Nanobody variants against a CRM domain-containing protein

Target, a CRM domain-containing protein: MIQLSSKERAFLRKLAHNLEPIVRIGKDGIDENVLKSIAEVVKKRELIKVKILQNSSVEIDREMADEIARDTKSVFVDRIGKILIFFKPKTTKDAKITPEFNEFRKSRKNKR

Starting nanobody, numbered sequentially rather than by an antibody scheme: EVQLVESGGGLVQAGGSLRLSCVASGIGASIEFMAWYRQPPGNERDWVATILPSSTNYADSVKGRFTVSRDNAKNTLYLQMNSLEPEDTATYYCWDFDRDIWGQGTLVTVSS

Predicted starting complex, target first:
């Protein structure tokens, strides 16, 4: 899995700003079905929001967010309140987010 | 261009059932990454269910009563709603979150 710099996390967070959360964590917490959903959606959408619902008793700290990312073969980007952001690079030609991310990363290397 | 049209809403007594349809049309239309949302009168839009290629997820308030399904031959997503309650009264929307396209909605009214 790729590692993200602070600036790369901020870039992805900005891209995620207007996205609708696609996966939700309710009172049943994080189970196999939730993990499977995150994996399928992040593979397709590259950058997703997961919302922790108000009725959830699940505490999701950084370590748990990183574990979710490992289990879904994605990277944890950031948490904003009850929203978790995950990123998975996509190598197919229909990728939409990954090309912008790669360009951002490349432009930072060129600014030495 | 892809369009989504919901239908099947109406007036039903508490305890009753309805099946909503969401027909996707246009070049490249598909129904693999879809969700149902609802907007109760005077309230914000709430998530109901998500259907993915190999998983489904439901809001806690509808688990066991609502079922999503799809018919790929007809490019149609369904929401089967059983044991309806007055609190299920809302305009129901389908969302193609791969293309970020919403339908216009269909009204469901559940009388007590």

All structures and binding effects described here were computed, and none was measured in a laboratory.

The Ser54Tyr variant showed poorer predicted binding. In the starting design, Ser54 of the binder's CDR2 loop hydrogen-bonded to Glu40 on a target helix through both its backbone and its side chain. Tyrosine holds its hydroxyl much farther out, which may have disturbed this close fit. The variant could not be placed reliably on the target, and the starting design remained the current lead.

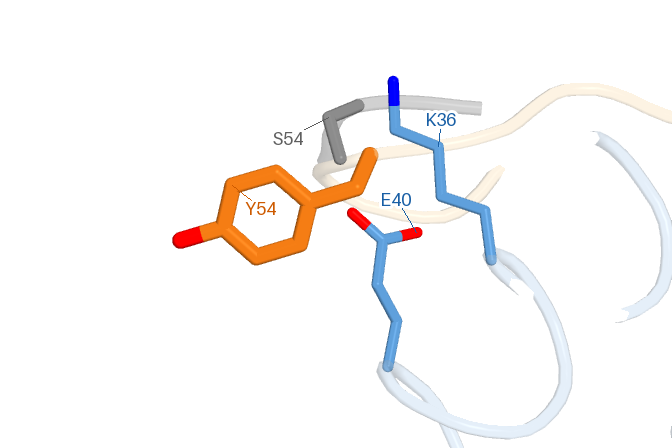
Ser54Tyr laid onto the earlier pose near target Lys36 and Glu40, with the old side chain gray, the new one orange and target residues blue. The close-ups each come from a single predicted structure, whose polar contacts are dashed; only those that persist from model to model count as bonds in the text.

With Phe33Pro and Ser54Lys included, the binder was expected to underperform the current lead. No dependable pose emerged. Proline removed the CDR1 ring that had rested against target Lys44, while lysine, though opposite in charge to target Glu40, replaced a short hydrogen-bonding group with a long, flexible one. Either swap could have been responsible.

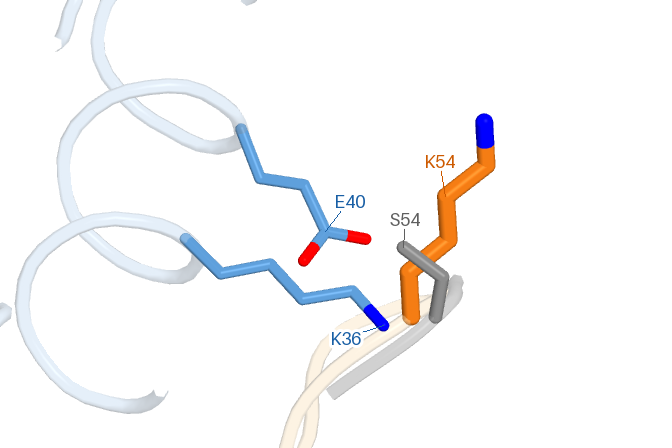
Ser54Lys beside target Lys36 and Glu40.

Introduced together, Ser54Tyr and Thr56Ser produced no net change in predicted binding and were not kept. Tyr54 lay against target Lys36 and Glu40 and made backbone hydrogen bonds to both, while Ser56 preserved the backbone bond from Thr56 to target Asn33. Since Ser54Tyr alone had fared worse, the smaller neighbor may have helped the loop accommodate the ring.

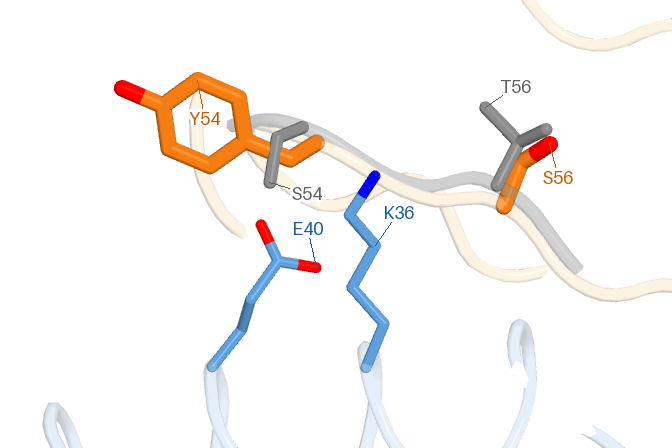
Ser54Tyr and Thr56Ser, with target Lys36 and Glu40.

Pro53Gly was predicted to be affinity-reducing. The binder's Pro53 only grazed target Glu40, yet the glycine variant had no reliable pose. Proline restricts the backbone and glycine frees it, so Pro53 probably mattered by holding CDR2 in shape.

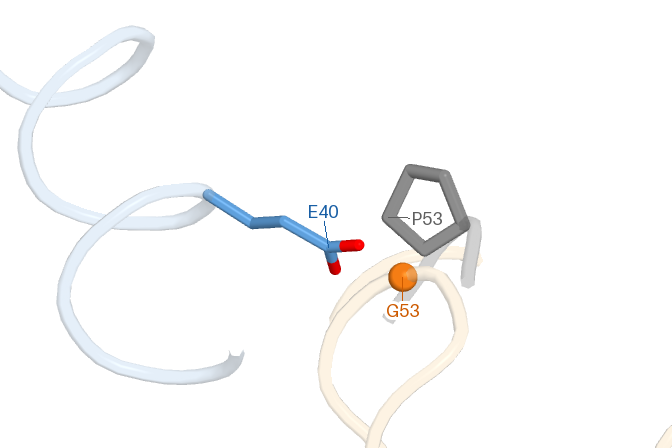
Pro53Gly next to target Glu40.

What Arg99Tyr did to modelled binding was essentially nothing. Neither side chain at this CDR3 position made lasting contact with the target. Elsewhere, binder Tyr37 gained packing on target Glu20 and binder Leu52 lost it on target Glu40. The current lead was unchanged.

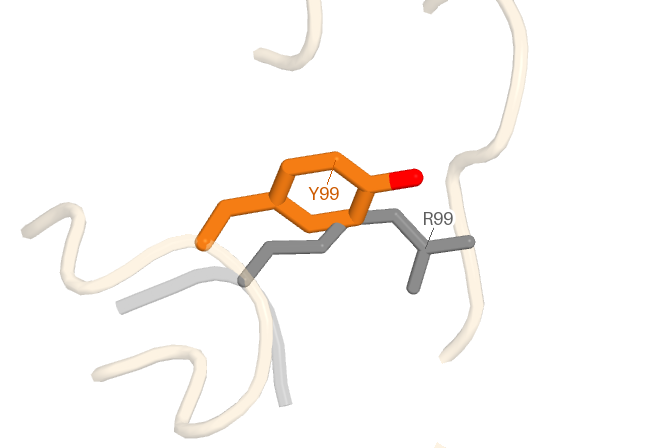
Arg99Tyr, with no target residue close enough to draw.

The combination of Leu52Lys, Ser55Lys and Phe97Met left predicted affinity diminished. Binder Leu52 had sat against target Ser37, Glu40 and Val41, and Ser55 had hydrogen-bonded to the first two. Phe97, in CDR3, had covered target Ile22 and Val41. Placing charge by a nonpolar patch, removing a hydroxyl and giving up a ring were all plausible costs, but with no trustworthy pose they could not be told apart.

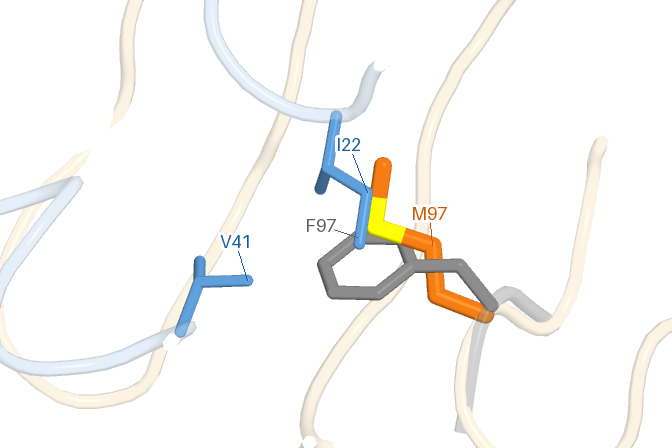
Phe97Met laid onto the earlier pose, with target Ile22 and Val41.

The variant carrying Leu52Ala and Ser54Gly showed weaker computed binding and no settled position on the target. Both swaps trimmed CDR2, one removing most of the side chain that reached target Val41 and the other the hydroxyl that met target Glu40. Together they may have left the loop too little hold on the helix.

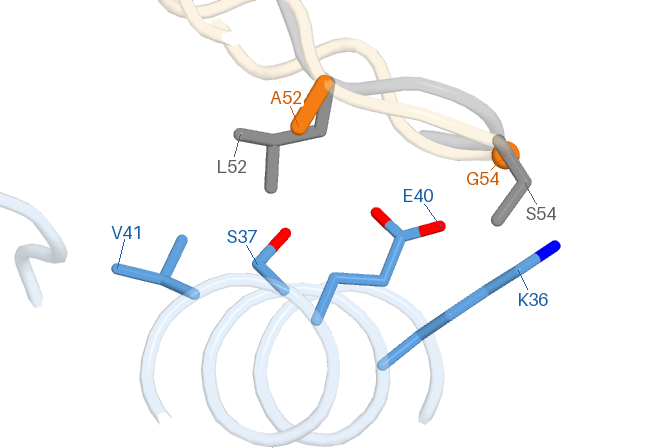
Leu52Ala and Ser54Gly laid onto the earlier pose, with target Lys36, Ser37, Glu40 and Val41.

With Pro53Ile and Phe97Leu in place, the binder was predicted to fall behind the current lead. Its placement was again uncertain. Both new side chains were hydrophobic, but isoleucine lacks proline's backbone restraint, and leucine offers less surface than phenylalanine to target Ile22 and Val41. The loss could have come from either.

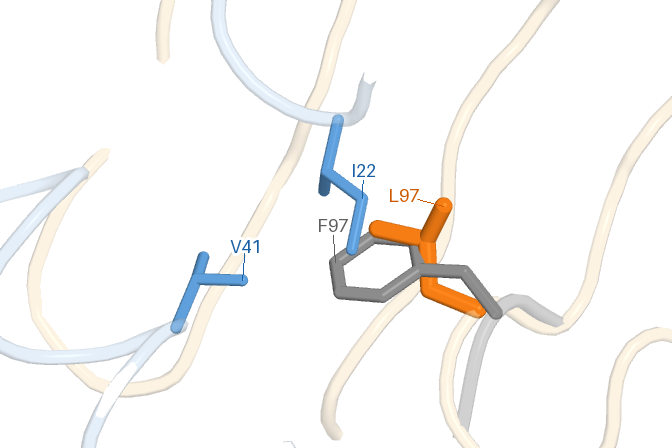
Phe97Leu laid onto the earlier pose, with target Ile22 and Val41.

Introduced into the current lead, Arg99Leu made no real difference to predicted binding and was not carried forward. Like arginine and tyrosine, leucine found no steady partner on the target, suggesting that binder position 99 contributed little to the interface.

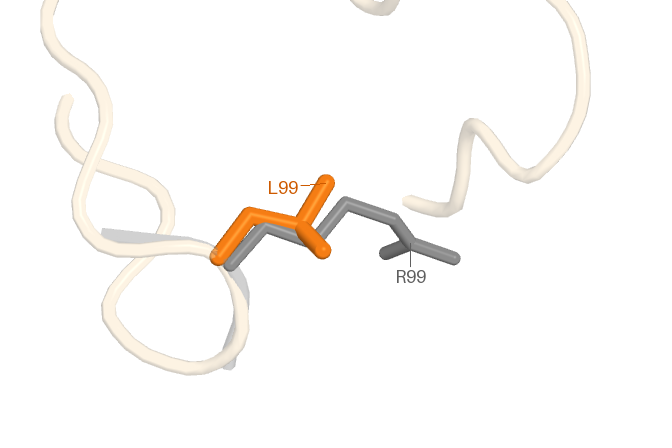
Arg99Leu, with no target residue within drawing range.

Taken together, Phe33Pro, Asn57Thr and Phe97Tyr were modelled as affinity-reducing. They removed the ring on target Lys44, replaced the amide that had hydrogen-bonded to target Asn33 and Ser37, and added a hydroxyl to the ring on nonpolar target Ile22 and Val41. No convincing pose was found, and no single swap could be blamed.

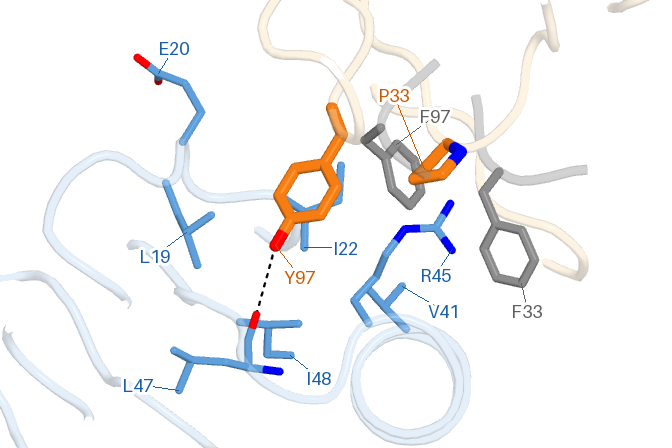
Phe97Tyr and Phe33Pro, with target Leu19, Glu20, Ile22, Val41, Arg45, Leu47 and Ile48.

What Phe33Trp and Pro53Tyr did to expected binding was reduce it. The binder lost its well-defined placement. Larger rings near target Lys44 and Glu40 may have crowded the helix, or CDR2 may have suffered from losing its proline.

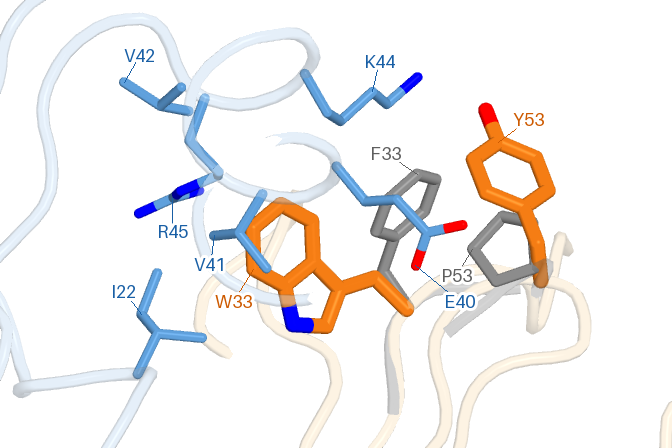
Phe33Trp and Pro53Tyr laid onto the earlier pose, with target Ile22, Glu40, Val41, Val42, Lys44 and Arg45.

For Asp98Gln, computed affinity was lower than in the current lead. Asp98, in the binder's CDR3, had packed against target Lys44, formed a salt bridge with it and made a backbone hydrogen bond to target Arg45. Neutral glutamine cannot form that bridge, and the variant had no reliable pose. This basic end of the helix appeared to favor an acidic partner.

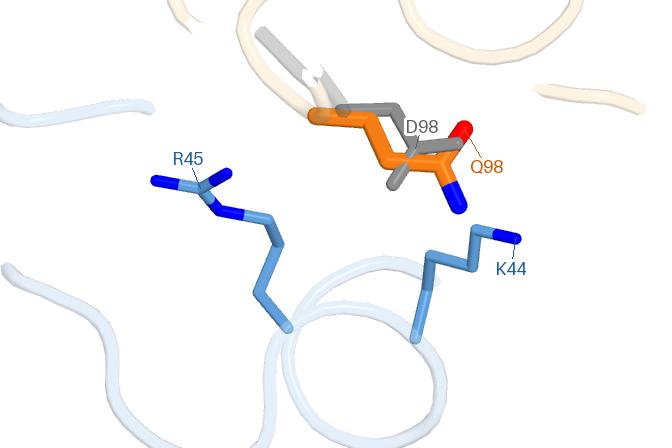
Asp98Gln laid onto the earlier pose, with target Lys44 and Arg45.

The Ser55Thr variant showed better predicted binding and became the current lead. Binder Ser55 had hydrogen-bonded to target Ser37 and Glu40. Threonine kept only the Ser37 bond but added packing against target Asn33 and Lys36, probably thanks to its extra methyl group. The gain came even though binder Leu52 lost contact with target Glu40, and framework Asp60 with target Lys27.

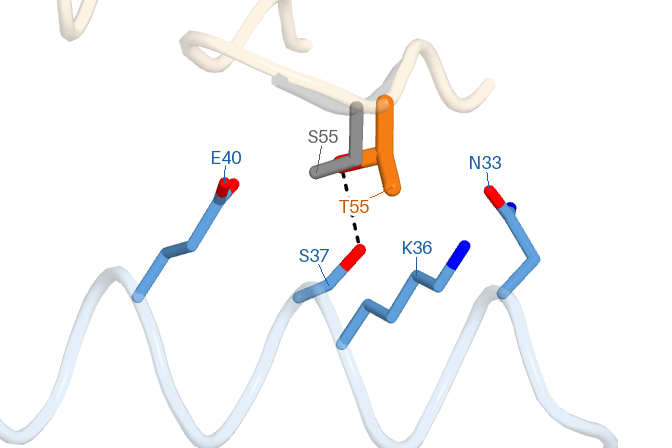
Ser55Thr among target Asn33, Lys36, Ser37 and Glu40.

With Ile31Leu included, the binder was expected to track the current lead closely. Neither isomer at this CDR1 position touched the target consistently. Binder Asp60 regained its packing on target Lys27 without clear benefit, and the swap was not adopted.

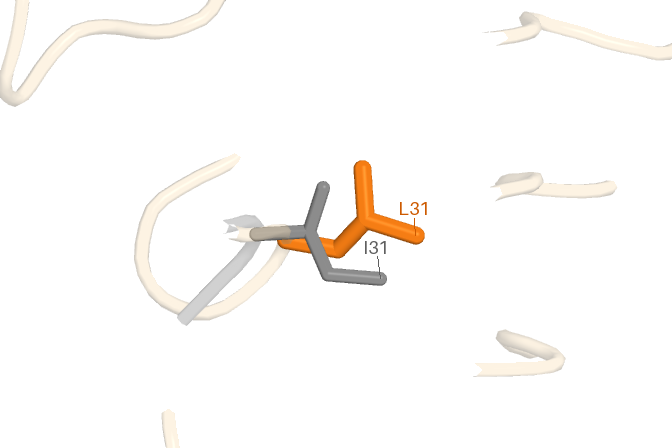
Ile31Leu, with no target residue near enough to show.

Introduced into the current lead, Glu32Asp produced no net change in modelled binding. It shortened an acidic CDR1 side chain that had no stable target contact before or after. The packing of binder Asp60 on target Lys27 reappeared here too, and the current lead stayed as it was.

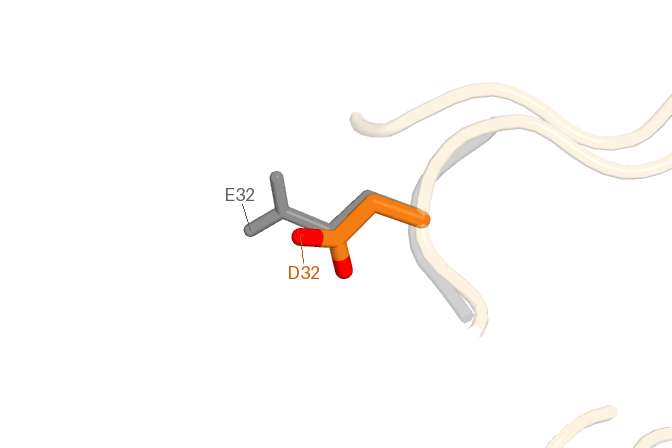
Glu32Asp, with no target residue close enough to draw.

Paired, Glu32Asp and Asp100Lys were predicted to be strongly affinity-enhancing, and both entered the current lead. Since Glu32Asp alone had been neutral, the charge reversal in CDR3 was the likelier cause, though the two may have cooperated. Its own contacts did not explain so large a gain: Asp100 had only brushed target Arg45, and Lys100 only brushed target Leu19.

The surrounding interface did shift. Binder Phe33, Trp47 and Leu52 gained packing on target Val41, Leu53 and Ile22, respectively, while binder Tyr37, Phe97 and Asp98 lost it on target Glu20, Val41 and Lys44. The binder may have settled more favorably over the nonpolar surface.

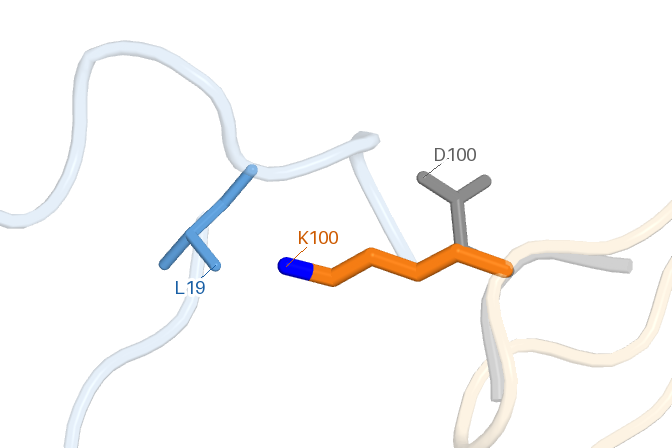
Asp100Lys near target Leu19, with the old binder laid onto the new pose.

What Ile31Leu, Leu52Phe and Trp95Arg together did to predicted binding was improve it, and all three were kept. Binder Phe52 retained the leucine's contacts with target Ile22, Ser37 and Val41 and also reached Val23 on a target strand. In CDR3, Trp95 had merely lain against target Glu20, whereas Arg95 formed a salt bridge with it. Binder Thr55 also gained a hydrogen bond to target Glu40. Leu31 again made no steady contact, so the broader ring and the charge pair were the likelier contributors, though neither was tested alone.

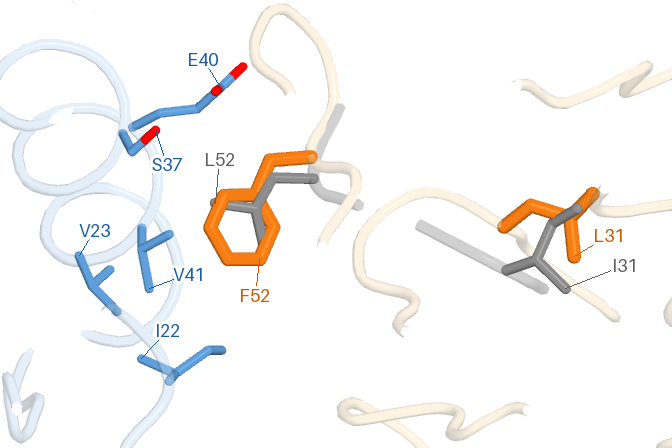
Leu52Phe and Ile31Leu, with target Ile22, Val23, Ser37, Glu40 and Val41.

The best design overall carried Ile31Leu, Glu32Asp, Leu52Phe, Ser55Thr, Trp95Arg and Asp100Lys. It had a confidently modelled interface and was predicted to bind far better than the starting nanobody.

Final sequence: EVQLVESGGGLVQAGGSLRLSCVASGIGASLDFMAWYRQPPGNERDWVATIFPSTTNYADSVKGRFTVSRDNAKNTLYLQMNSLEPEDTATYYCRDFDRKIWGQGTLVTVSS

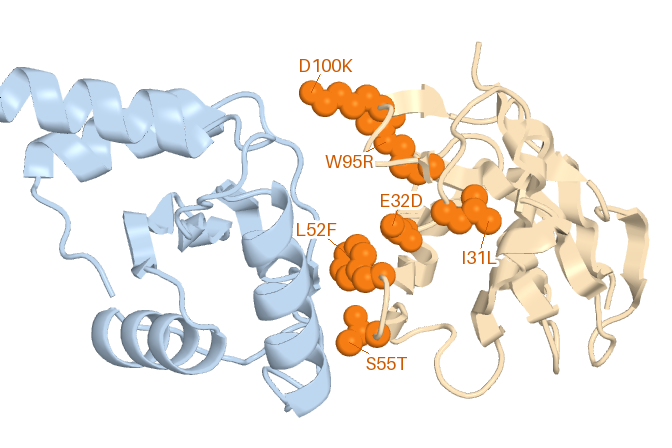
The whole final complex, with the target pale blue, the binder pale orange and the side chains that differ from the start as orange spheres.

Against this target, the predictions favored aromatic side chains at binder positions 33, 52 and 97, which between them covered target Ile22, Val23 and Val41. Along the target helix they favored Pro53 followed by small polar residues, Ser54, Thr55, Thr56 and Asn57, hydrogen-bonding to target Asn33, Ser37 and Glu40. In CDR3 they favored arginine at 95 opposite target Glu20, aspartate at 98 by target Lys44 and Arg45 (finally bridging to Arg45), and probably lysine at 100. The framework contacts, never varied, placed binder Tyr37 and Trp47 on target Arg24, Asp60 on target Lys27 and Asn55, and Lys63 on target Asp28.

The predictions argued against neutralizing binder Asp98, replacing Pro53, or putting tyrosine at 54 without a neighboring change. Variants that replaced Phe33 or Phe97, or put lysine in CDR2, were also predicted to bind worse, though always alongside other swaps. The single swaps tried at binder positions 31, 32 and 99 made little computed difference.